# Designing a minibinder against Antitoxin

The target is Antitoxin: MKKNNNIQLLGRYIVSDPETCHGKPIFRGTRIFVSDVLEMVAEGMAWETIIEQWHGSITKEVIAEAVRLSSEAFFKHTDEFVLETVAA

The starting binder is: SAEVELGRILINLIMKMFGLTEKLVKSLLLIVKAGEPDWKDQIRRRAKENGVSPETIERVVAFLAGIKKMRLEPNQ

The two are predicted to dock like this:
């Protein structure tokens, strides 16, 4: 059993665990990437279909939090995205 | 950081949802953040300059208005 001593709560339903998938945001209690679910949203997949694909592990409230937190994160860290083009 | 990863996810979402370049998406989001009274017209002009169709422009404006509204208190 792995010990996770650095799990970061990003929201009610979203966490980051550096020992899991390089700390990419996942839905709490799962190994499902936020990016994978939002990619389905971007492709125009109905949210009900997304929920079925994950067997109910992800709800509409969880998807809505993902969009909201992603928006807040961009606006909070705007300078890093500008500097990202320089640093990268 | 995990928060920067979330911000990257937003950029990618908008790029794929509307077929826009990363450069354009970042510039549109900066217009939203600046919050000038005419920010929607600024979005329309920038998107038009980059070849975005009028139909897509209005979808983009509506989506960005929703994002801007998400900054409001929880009982919105």
């Amino acid at each position: 059993m792995k010990k996770n001593n650095n799990i970061q709560l990003l929201g009610r339903y979203i966490v980051s665990d550096p020992e899991t998938c390089h700390g990419k945001p996942i839905f709490r209690g799962t190994r499902i990437f936020v990016s994978d679910v939002l990619e389905m949203v971007a492709e125009g997949m109905a949210w009900e279909t997304i929920i079925e694909q994950w067997h109910g592990s992800i709800t509409k409230e969880v998807i809505a939090e993902a969009v909201r937190l992603s928006s807040e994160a961009f606006f909070k860290h705007t300078d890093e995205f500008v500097l990202e083009t320089v640093a990268a | 950081s995990a928060e920067v990863e979330l911000g990257r996810i937003l950029i990618n979402l908008i790029m794929k949802m509307f077929g826009l370049t990363e450069k354009l998406v970042k510039s549109l989001l900066l217009i939203v953040k600046a919050g000038e009274p005419d920010w929607k017209d600024q979005i329309r002009r920038r998107a038009k300059e980059n070849g975005v169709s009028p139909e897509t422009i209005e979808r983009v404006v509506a989506f960005l208005a929703g994002i801007k509204k998400m900054r409001l208190e929880p009982n919105q």

Every statement about binding here rests on a prediction for the interface, with structures and outcomes computed rather than measured.

## 1. Position 32

Problem: The starting binder is our working design. What does V to T at position 32, in helix 2, do?

Solution: Predicted affinity holds about level, and V32 stays. Valine rests against target F75, while the more polar threonine finds no lasting partner, suggesting that this contact contributes little.

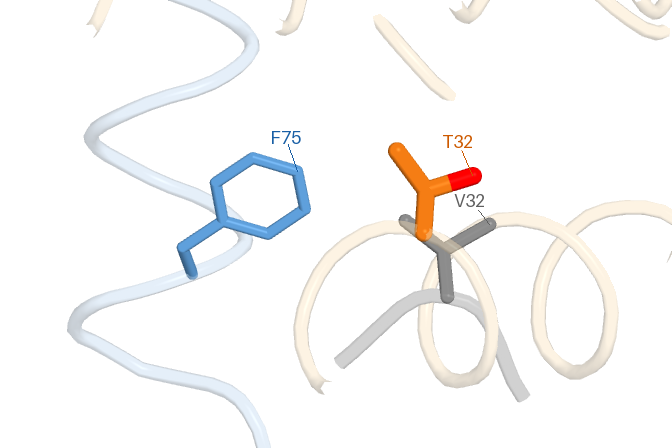
V to T at position 32 beside target F75, with the old side chain gray, the new one orange and target residues blue. Dashes in these pictures mark polar contacts in a single prediction; the text counts only contacts that most of the models share.

## 2. Position 29

Problem: How does L to W at position 29, also in helix 2, fare?

Solution: The modelled interaction gets much weaker, so L29 stays. Leucine lies against target F74. Tryptophan may be too bulky here, though the variant cannot be placed reliably enough to tell.

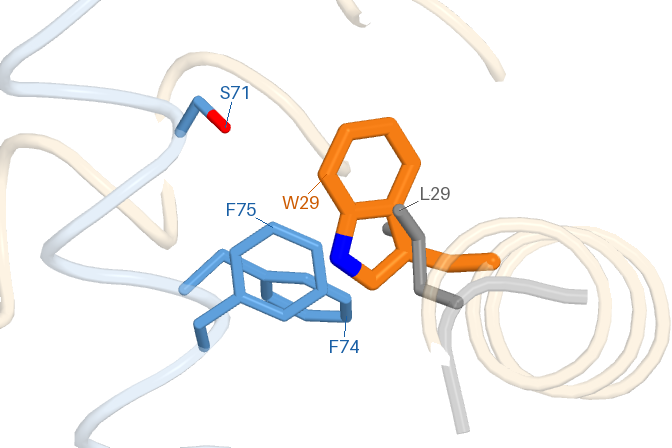
L to W at position 29, with target S71, F74 and F75.

## 3. Position 17

Problem: What follows from M to F at position 17, in helix 1?

Solution: Predicted affinity falls, and M17 is kept. Methionine touches target A42, and the ring reaches E43 too. Other contacts form, but binder L10, K16 and I67 lose target F74, E39 and F75, respectively. The rigid ring may shift how the binder sits.

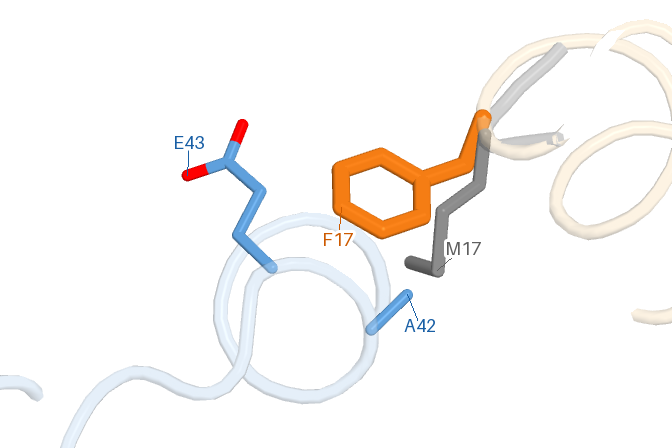
M to F at position 17 near target A42 and E43, with the old binder overlaid on the new pose.

## 4. Position 6

Problem: What happens with L to I at position 6, in helix 1?

Solution: The variant underperforms badly in silico and is dropped. Binder L6 nestles against target L10 and P25 and makes a backbone hydrogen bond to target S70. Isoleucine yields no trustworthy bound structure. It matches leucine in size but branches nearer the backbone, so shape probably matters here.

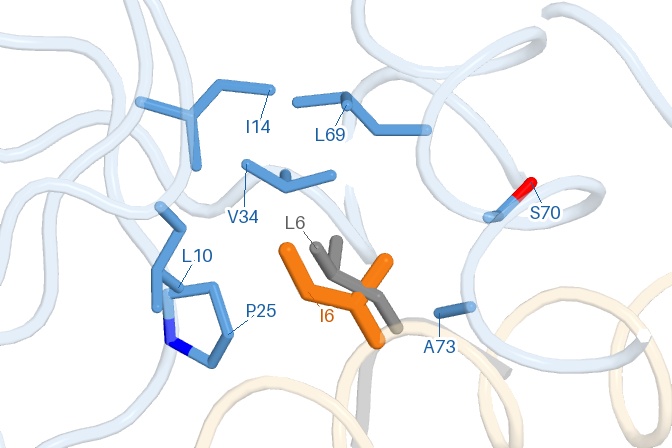
L to I at position 6, with target L10, P25 and S70.

## 5. Position 6

Problem: And what about Y in that place, through L to Y at position 6?

Solution: Predicted affinity falls steeply, so L6 remains. Tyrosine keeps target L10 and P25, lies against I14, V34, L69 and S70, and hydrogen bonds to the A66 backbone. However, binder E5 loses target P25 and binder I9 loses target V34. The ring may gain its contacts by displacing its neighbours.

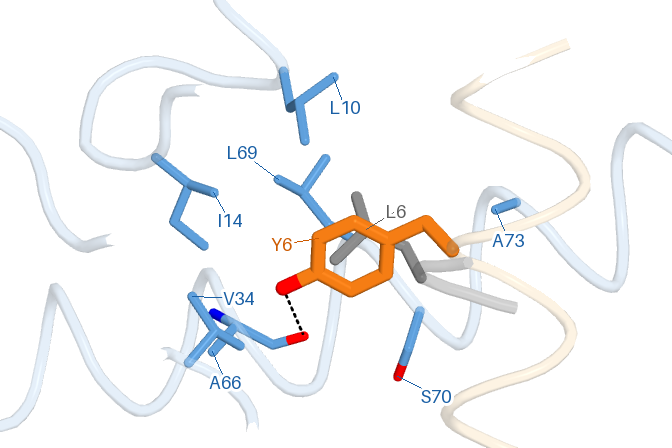
L to Y at position 6, with target L10, I14, V34, A66 and L69.

## 6. Position 2

Problem: How does the binder respond to A to F at position 2, early in helix 1?

Solution: The modelled interaction gets weaker, and A2 stays. Alanine touches target L10, whereas phenylalanine meets the target's loop residues S16, G23 and K24. Binder I9 also loses target V34. The new, more polar surroundings seem a poor trade for those hydrophobic contacts.

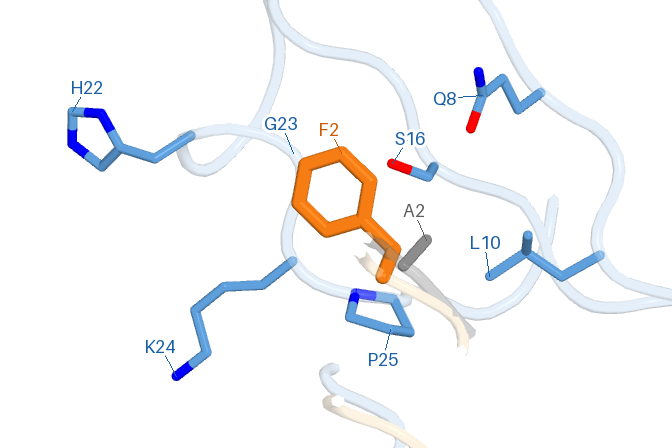
A to F at position 2, with target L10, S16, G23 and K24.

## 7. Positions 17 and 33

Problem: What if M to F at position 17 accompanies K to V at position 33, in helix 2?

Solution: The pair underperforms in silico, and neither mutation is kept. Binder F17 again touches target A42 and E43. Valine preserves contact with target F75 and T78 but loses lysine's hydrogen bonds to the F75 backbone and T78. Since F17 alone also underperforms, the effect of V33 is unclear.

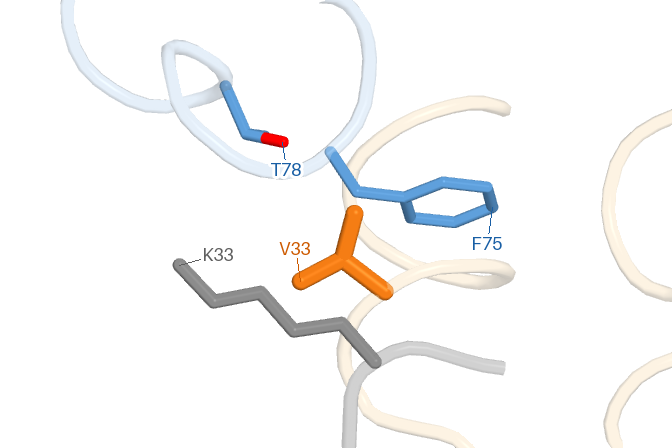
K to V at position 33, with target F75 and T78.

## 8. Position 17

Problem: What does M to I at position 17 do?

Solution: Predicted affinity falls, leaving M17 in place. Both side chains touch target A42, but binder L10 loses target F74, as it does with F17. Flexible methionine may fit more easily than either a branched or an aromatic residue.

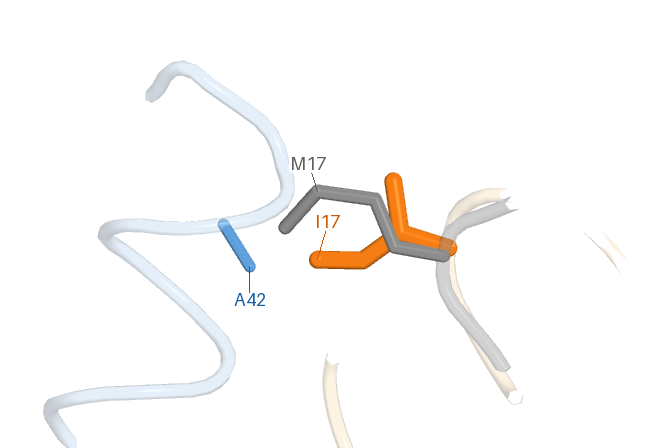
M to I at position 17 beside target A42, with the old binder overlaid on the new pose.

## 9. Position 71

Problem: How does R to V at position 71, in helix 4, fare?

Solution: The modelled interaction gets stronger, and V71 enters the working design. Arginine lies against target F75. Valine instead touches target E72, while binder L72 takes up contact with F75. The shorter side chain may let this leucine, a good hydrophobic partner, reach the ring.

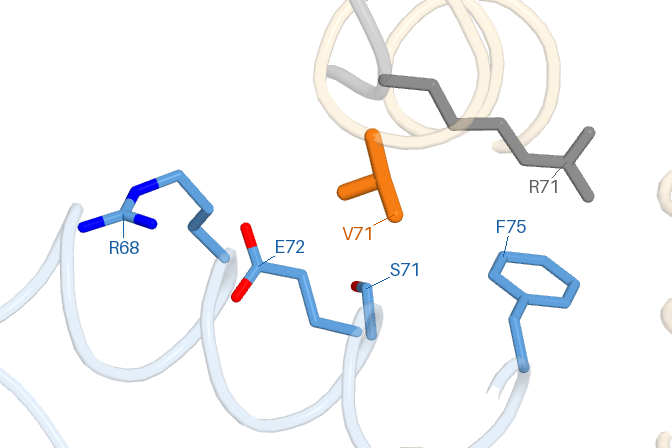
R to V at position 71, with target E72 and F75.

## 10. Positions 13 and 71

Problem: What comes of L to K at position 13, in helix 1, together with V to M at position 71?

Solution: Predicted affinity falls sharply, and both mutations are discarded. In the working design, L13 meets target V41 and A42, and V71 meets target E72. The variant has no dependable bound model. A charge against the hydrophobic V41 patch is a plausible cause, but neither mutation is tested alone.

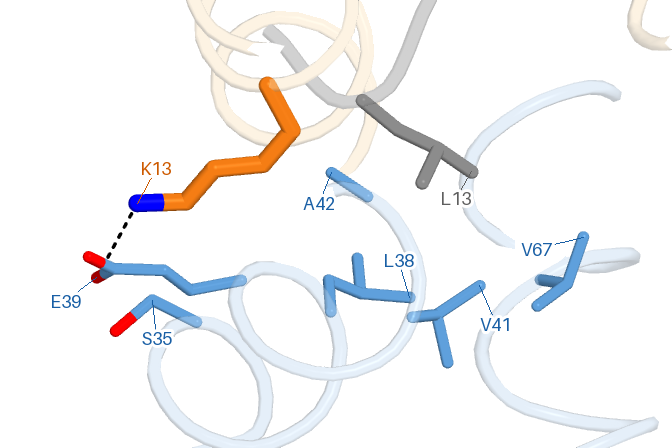
L to K at position 13, with target L38, V41 and A42.

## 11. Position 30

Problem: What is the effect of L to E at position 30, in helix 2?

Solution: The variant underperforms in silico, so L30 stays. Leucine spans target T78 and V82, while glutamate keeps only V82. Binder K26 also loses its hydrogen bond to the target F81 backbone. A negative charge may sit poorly on this partly hydrophobic surface.

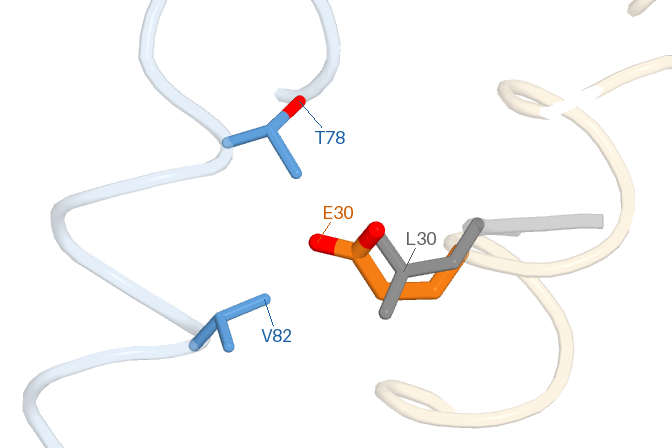
L to E at position 30, with target T78 and V82.

## 12. Position 10

Problem: What happens with L to F at position 10, in the binder's helix 1?

Solution: Predicted affinity rises, and F10 is carried forward. Both residues contact target S70, S71 and F74, and binder I67 now reaches target S71. The larger ring probably fills the space better and gives F74 an aromatic partner.

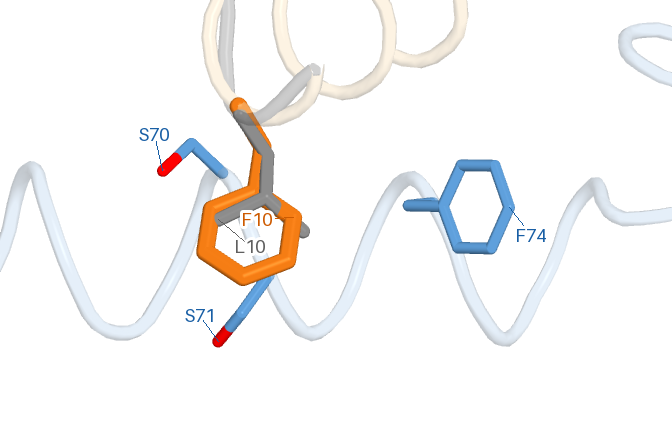
L to F at position 10, with target S70, S71 and F74.

## 13. Positions 7 and 10

Problem: How do G to I at position 7 and F to H at position 10 fare together in helix 1?

Solution: The modelled interaction gets far weaker, so G7 and F10 remain. Glycine only grazes the target, whereas isoleucine presses on its A73 and F74. Histidine keeps phenylalanine's partners and adds a hydrogen bond to target S71. Binder L6 and I9 gain contacts, but E3 and V4 lose target H77, and binder I11 loses target F81. Bulk at position 7, polarity at position 10, or both could be responsible.

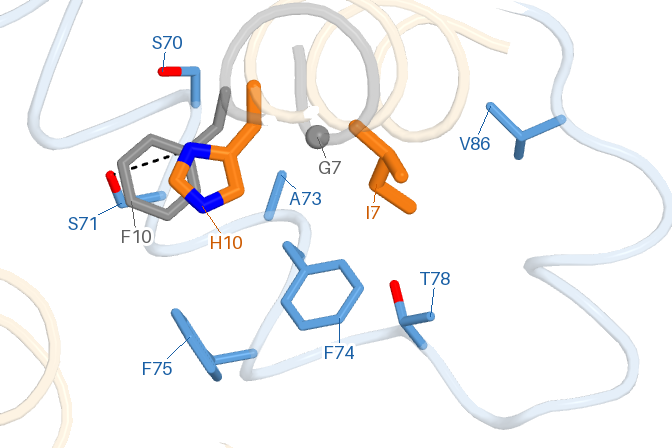
G to I at position 7 and F to H at position 10, with target S70, S71, A73 and F74.

## 14. Positions 6 and 13

Problem: What follows from L to A at position 6 plus L to R at position 13?

Solution: This variant underperforms severely in silico, and both leucines stay. Binder L6 covers target L10 and P25, and binder L13 covers target V41 and A42. With the variant's placement uncertain, we can only infer that shrinking one hydrophobic anchor, charging the other, or both is costly.

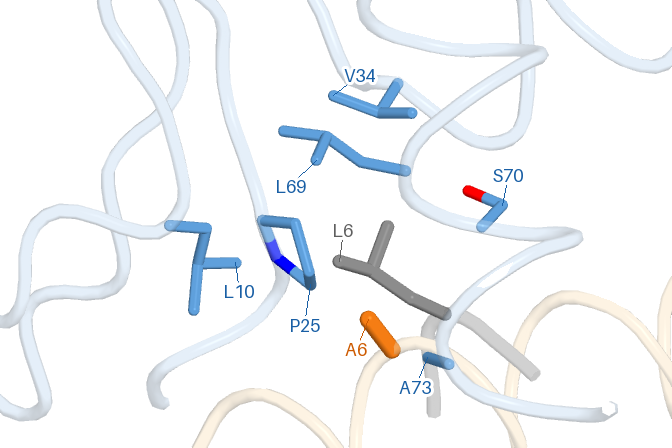
L to A at position 6, with target L10, P25 and V34.

## 15. Position 10

Problem: What does F to Y at position 10 do?

Solution: Predicted affinity falls, and F10 is retained. Tyrosine still meets target S70, S71 and F74. Binder I9 gains target P25, but binder I67 loses target S71 and F75. The added hydroxyl may be hard to bury and may nudge helix 4 away.

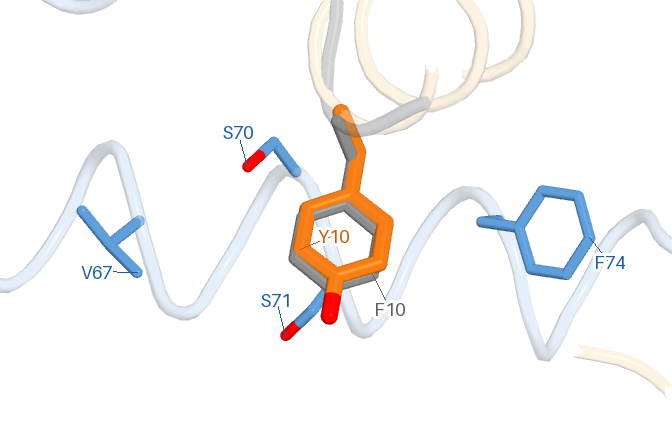
F to Y at position 10, with target V67, S70, S71 and F74.

## 16. Positions 26 and 63

Problem: What about K to I at position 26, in helix 2, with F to Y at position 63, in helix 4?

Solution: The pair outperforms the working design in silico, and both mutations are adopted. Lysine touches target F81, hydrogen bonds to its backbone and forms a salt bridge with target E84. Isoleucine trades these for target F74. Binder Y63 just brushes target V67, where F63 has no stable contact. Binder I9, L13 and M70 gain target P25, L38 and V67, respectively, while binder I67 loses target S71. Broader hydrophobic contact may explain the gain, but neither mutation can be credited alone.

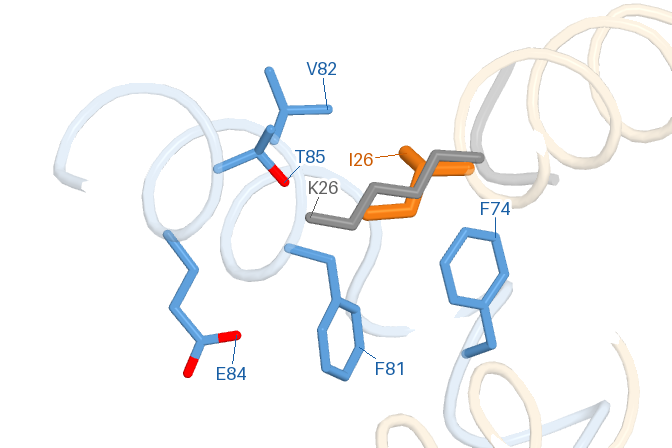
K to I at position 26, with target F74, F81 and E84.

## 17. Position 16

Problem: How does K to R at position 16, in helix 1, fare?

Solution: The modelled interaction is essentially unchanged, so K16 stays. Lysine lies along target A42 and E43, forming a salt bridge with the latter. Arginine bridges to target E39 instead, apparently an even exchange.

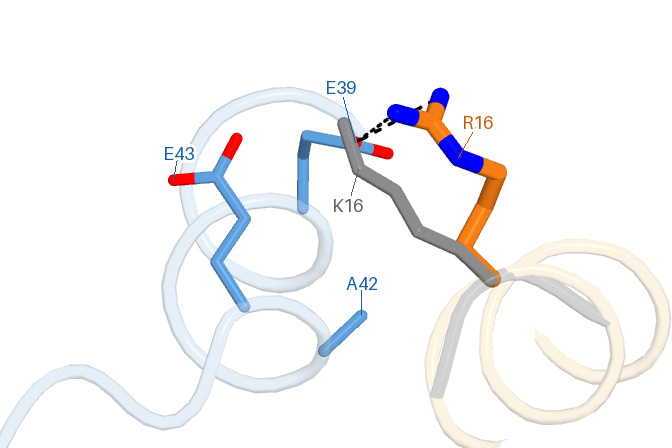
K to R at position 16, with target E39, A42 and E43.

## 18. Position 30

Problem: What is the effect of L to A at position 30?

Solution: Predicted affinity stays about the same, and L30 is kept. Alanine only skims leucine's partners, target T78 and V82. Binder K33 loses its hydrogen bond to T78, but binder I26 reaches V82 and binder E22 no longer sits near the like-charged target E84. These changes may cancel, suggesting that glutamate's earlier cost owes more to charge than to lost contact.

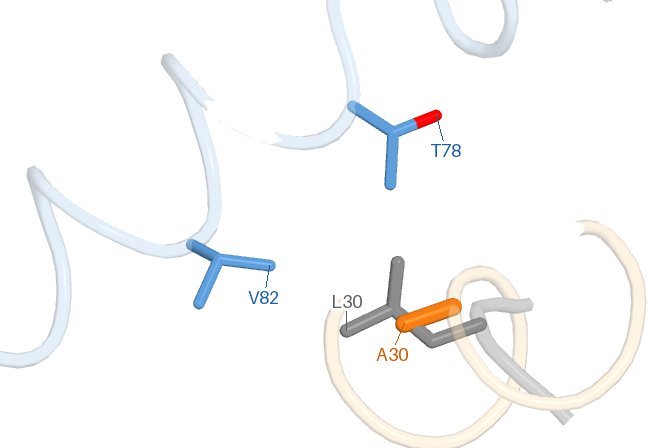
L to A at position 30, with target T78 and V82.

## The resulting design

Variant 16 is the best of the series, with a predicted affinity far above the start. It carries L to F at position 10, K to I at position 26, F to Y at position 63 and R to V at position 71.

Its sequence is: SAEVELGRIFINLIMKMFGLTEKLVISLLLIVKAGEPDWKDQIRRRAKENGVSPETIERVVAYLAGIKKMVLEPNQ

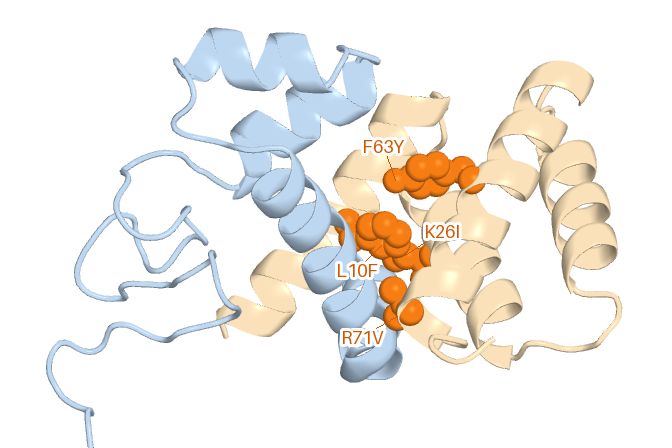
The whole complex, with the target pale blue, the binder pale orange and side chains changed from the start as orange spheres.

## What this target wants

The predictions favor a closely fitted hydrophobic face on binder helix 1: leucine at position 6 against target L10 and P25, phenylalanine at 10 against target S70, S71 and F74, and flexible methionine at 17 against target A42. Small residues at binder positions 2 and 7 and leucine at 13 also appear preferred, although the evidence for 7 and 13 comes from paired mutations.

From helices 2 and 4, they favor aliphatic side chains around target F74 and F75, supplied by binder I26 (tested only with Y63), L29, I67, V71 and L72. Other binder sites are more tolerant: position 16 accepts lysine or arginine near the target's glutamates, 30 accepts alanine and 32 accepts threonine.

The models argue against large rings at binder positions 2, 6, 17 and 29, isoleucine at 6 or 17, polar rings at 10, negative charge at 30 and, probably, positive charge at 13. They tend to favor side chains that fit without displacing their neighbours, even over ones that touch more of the target.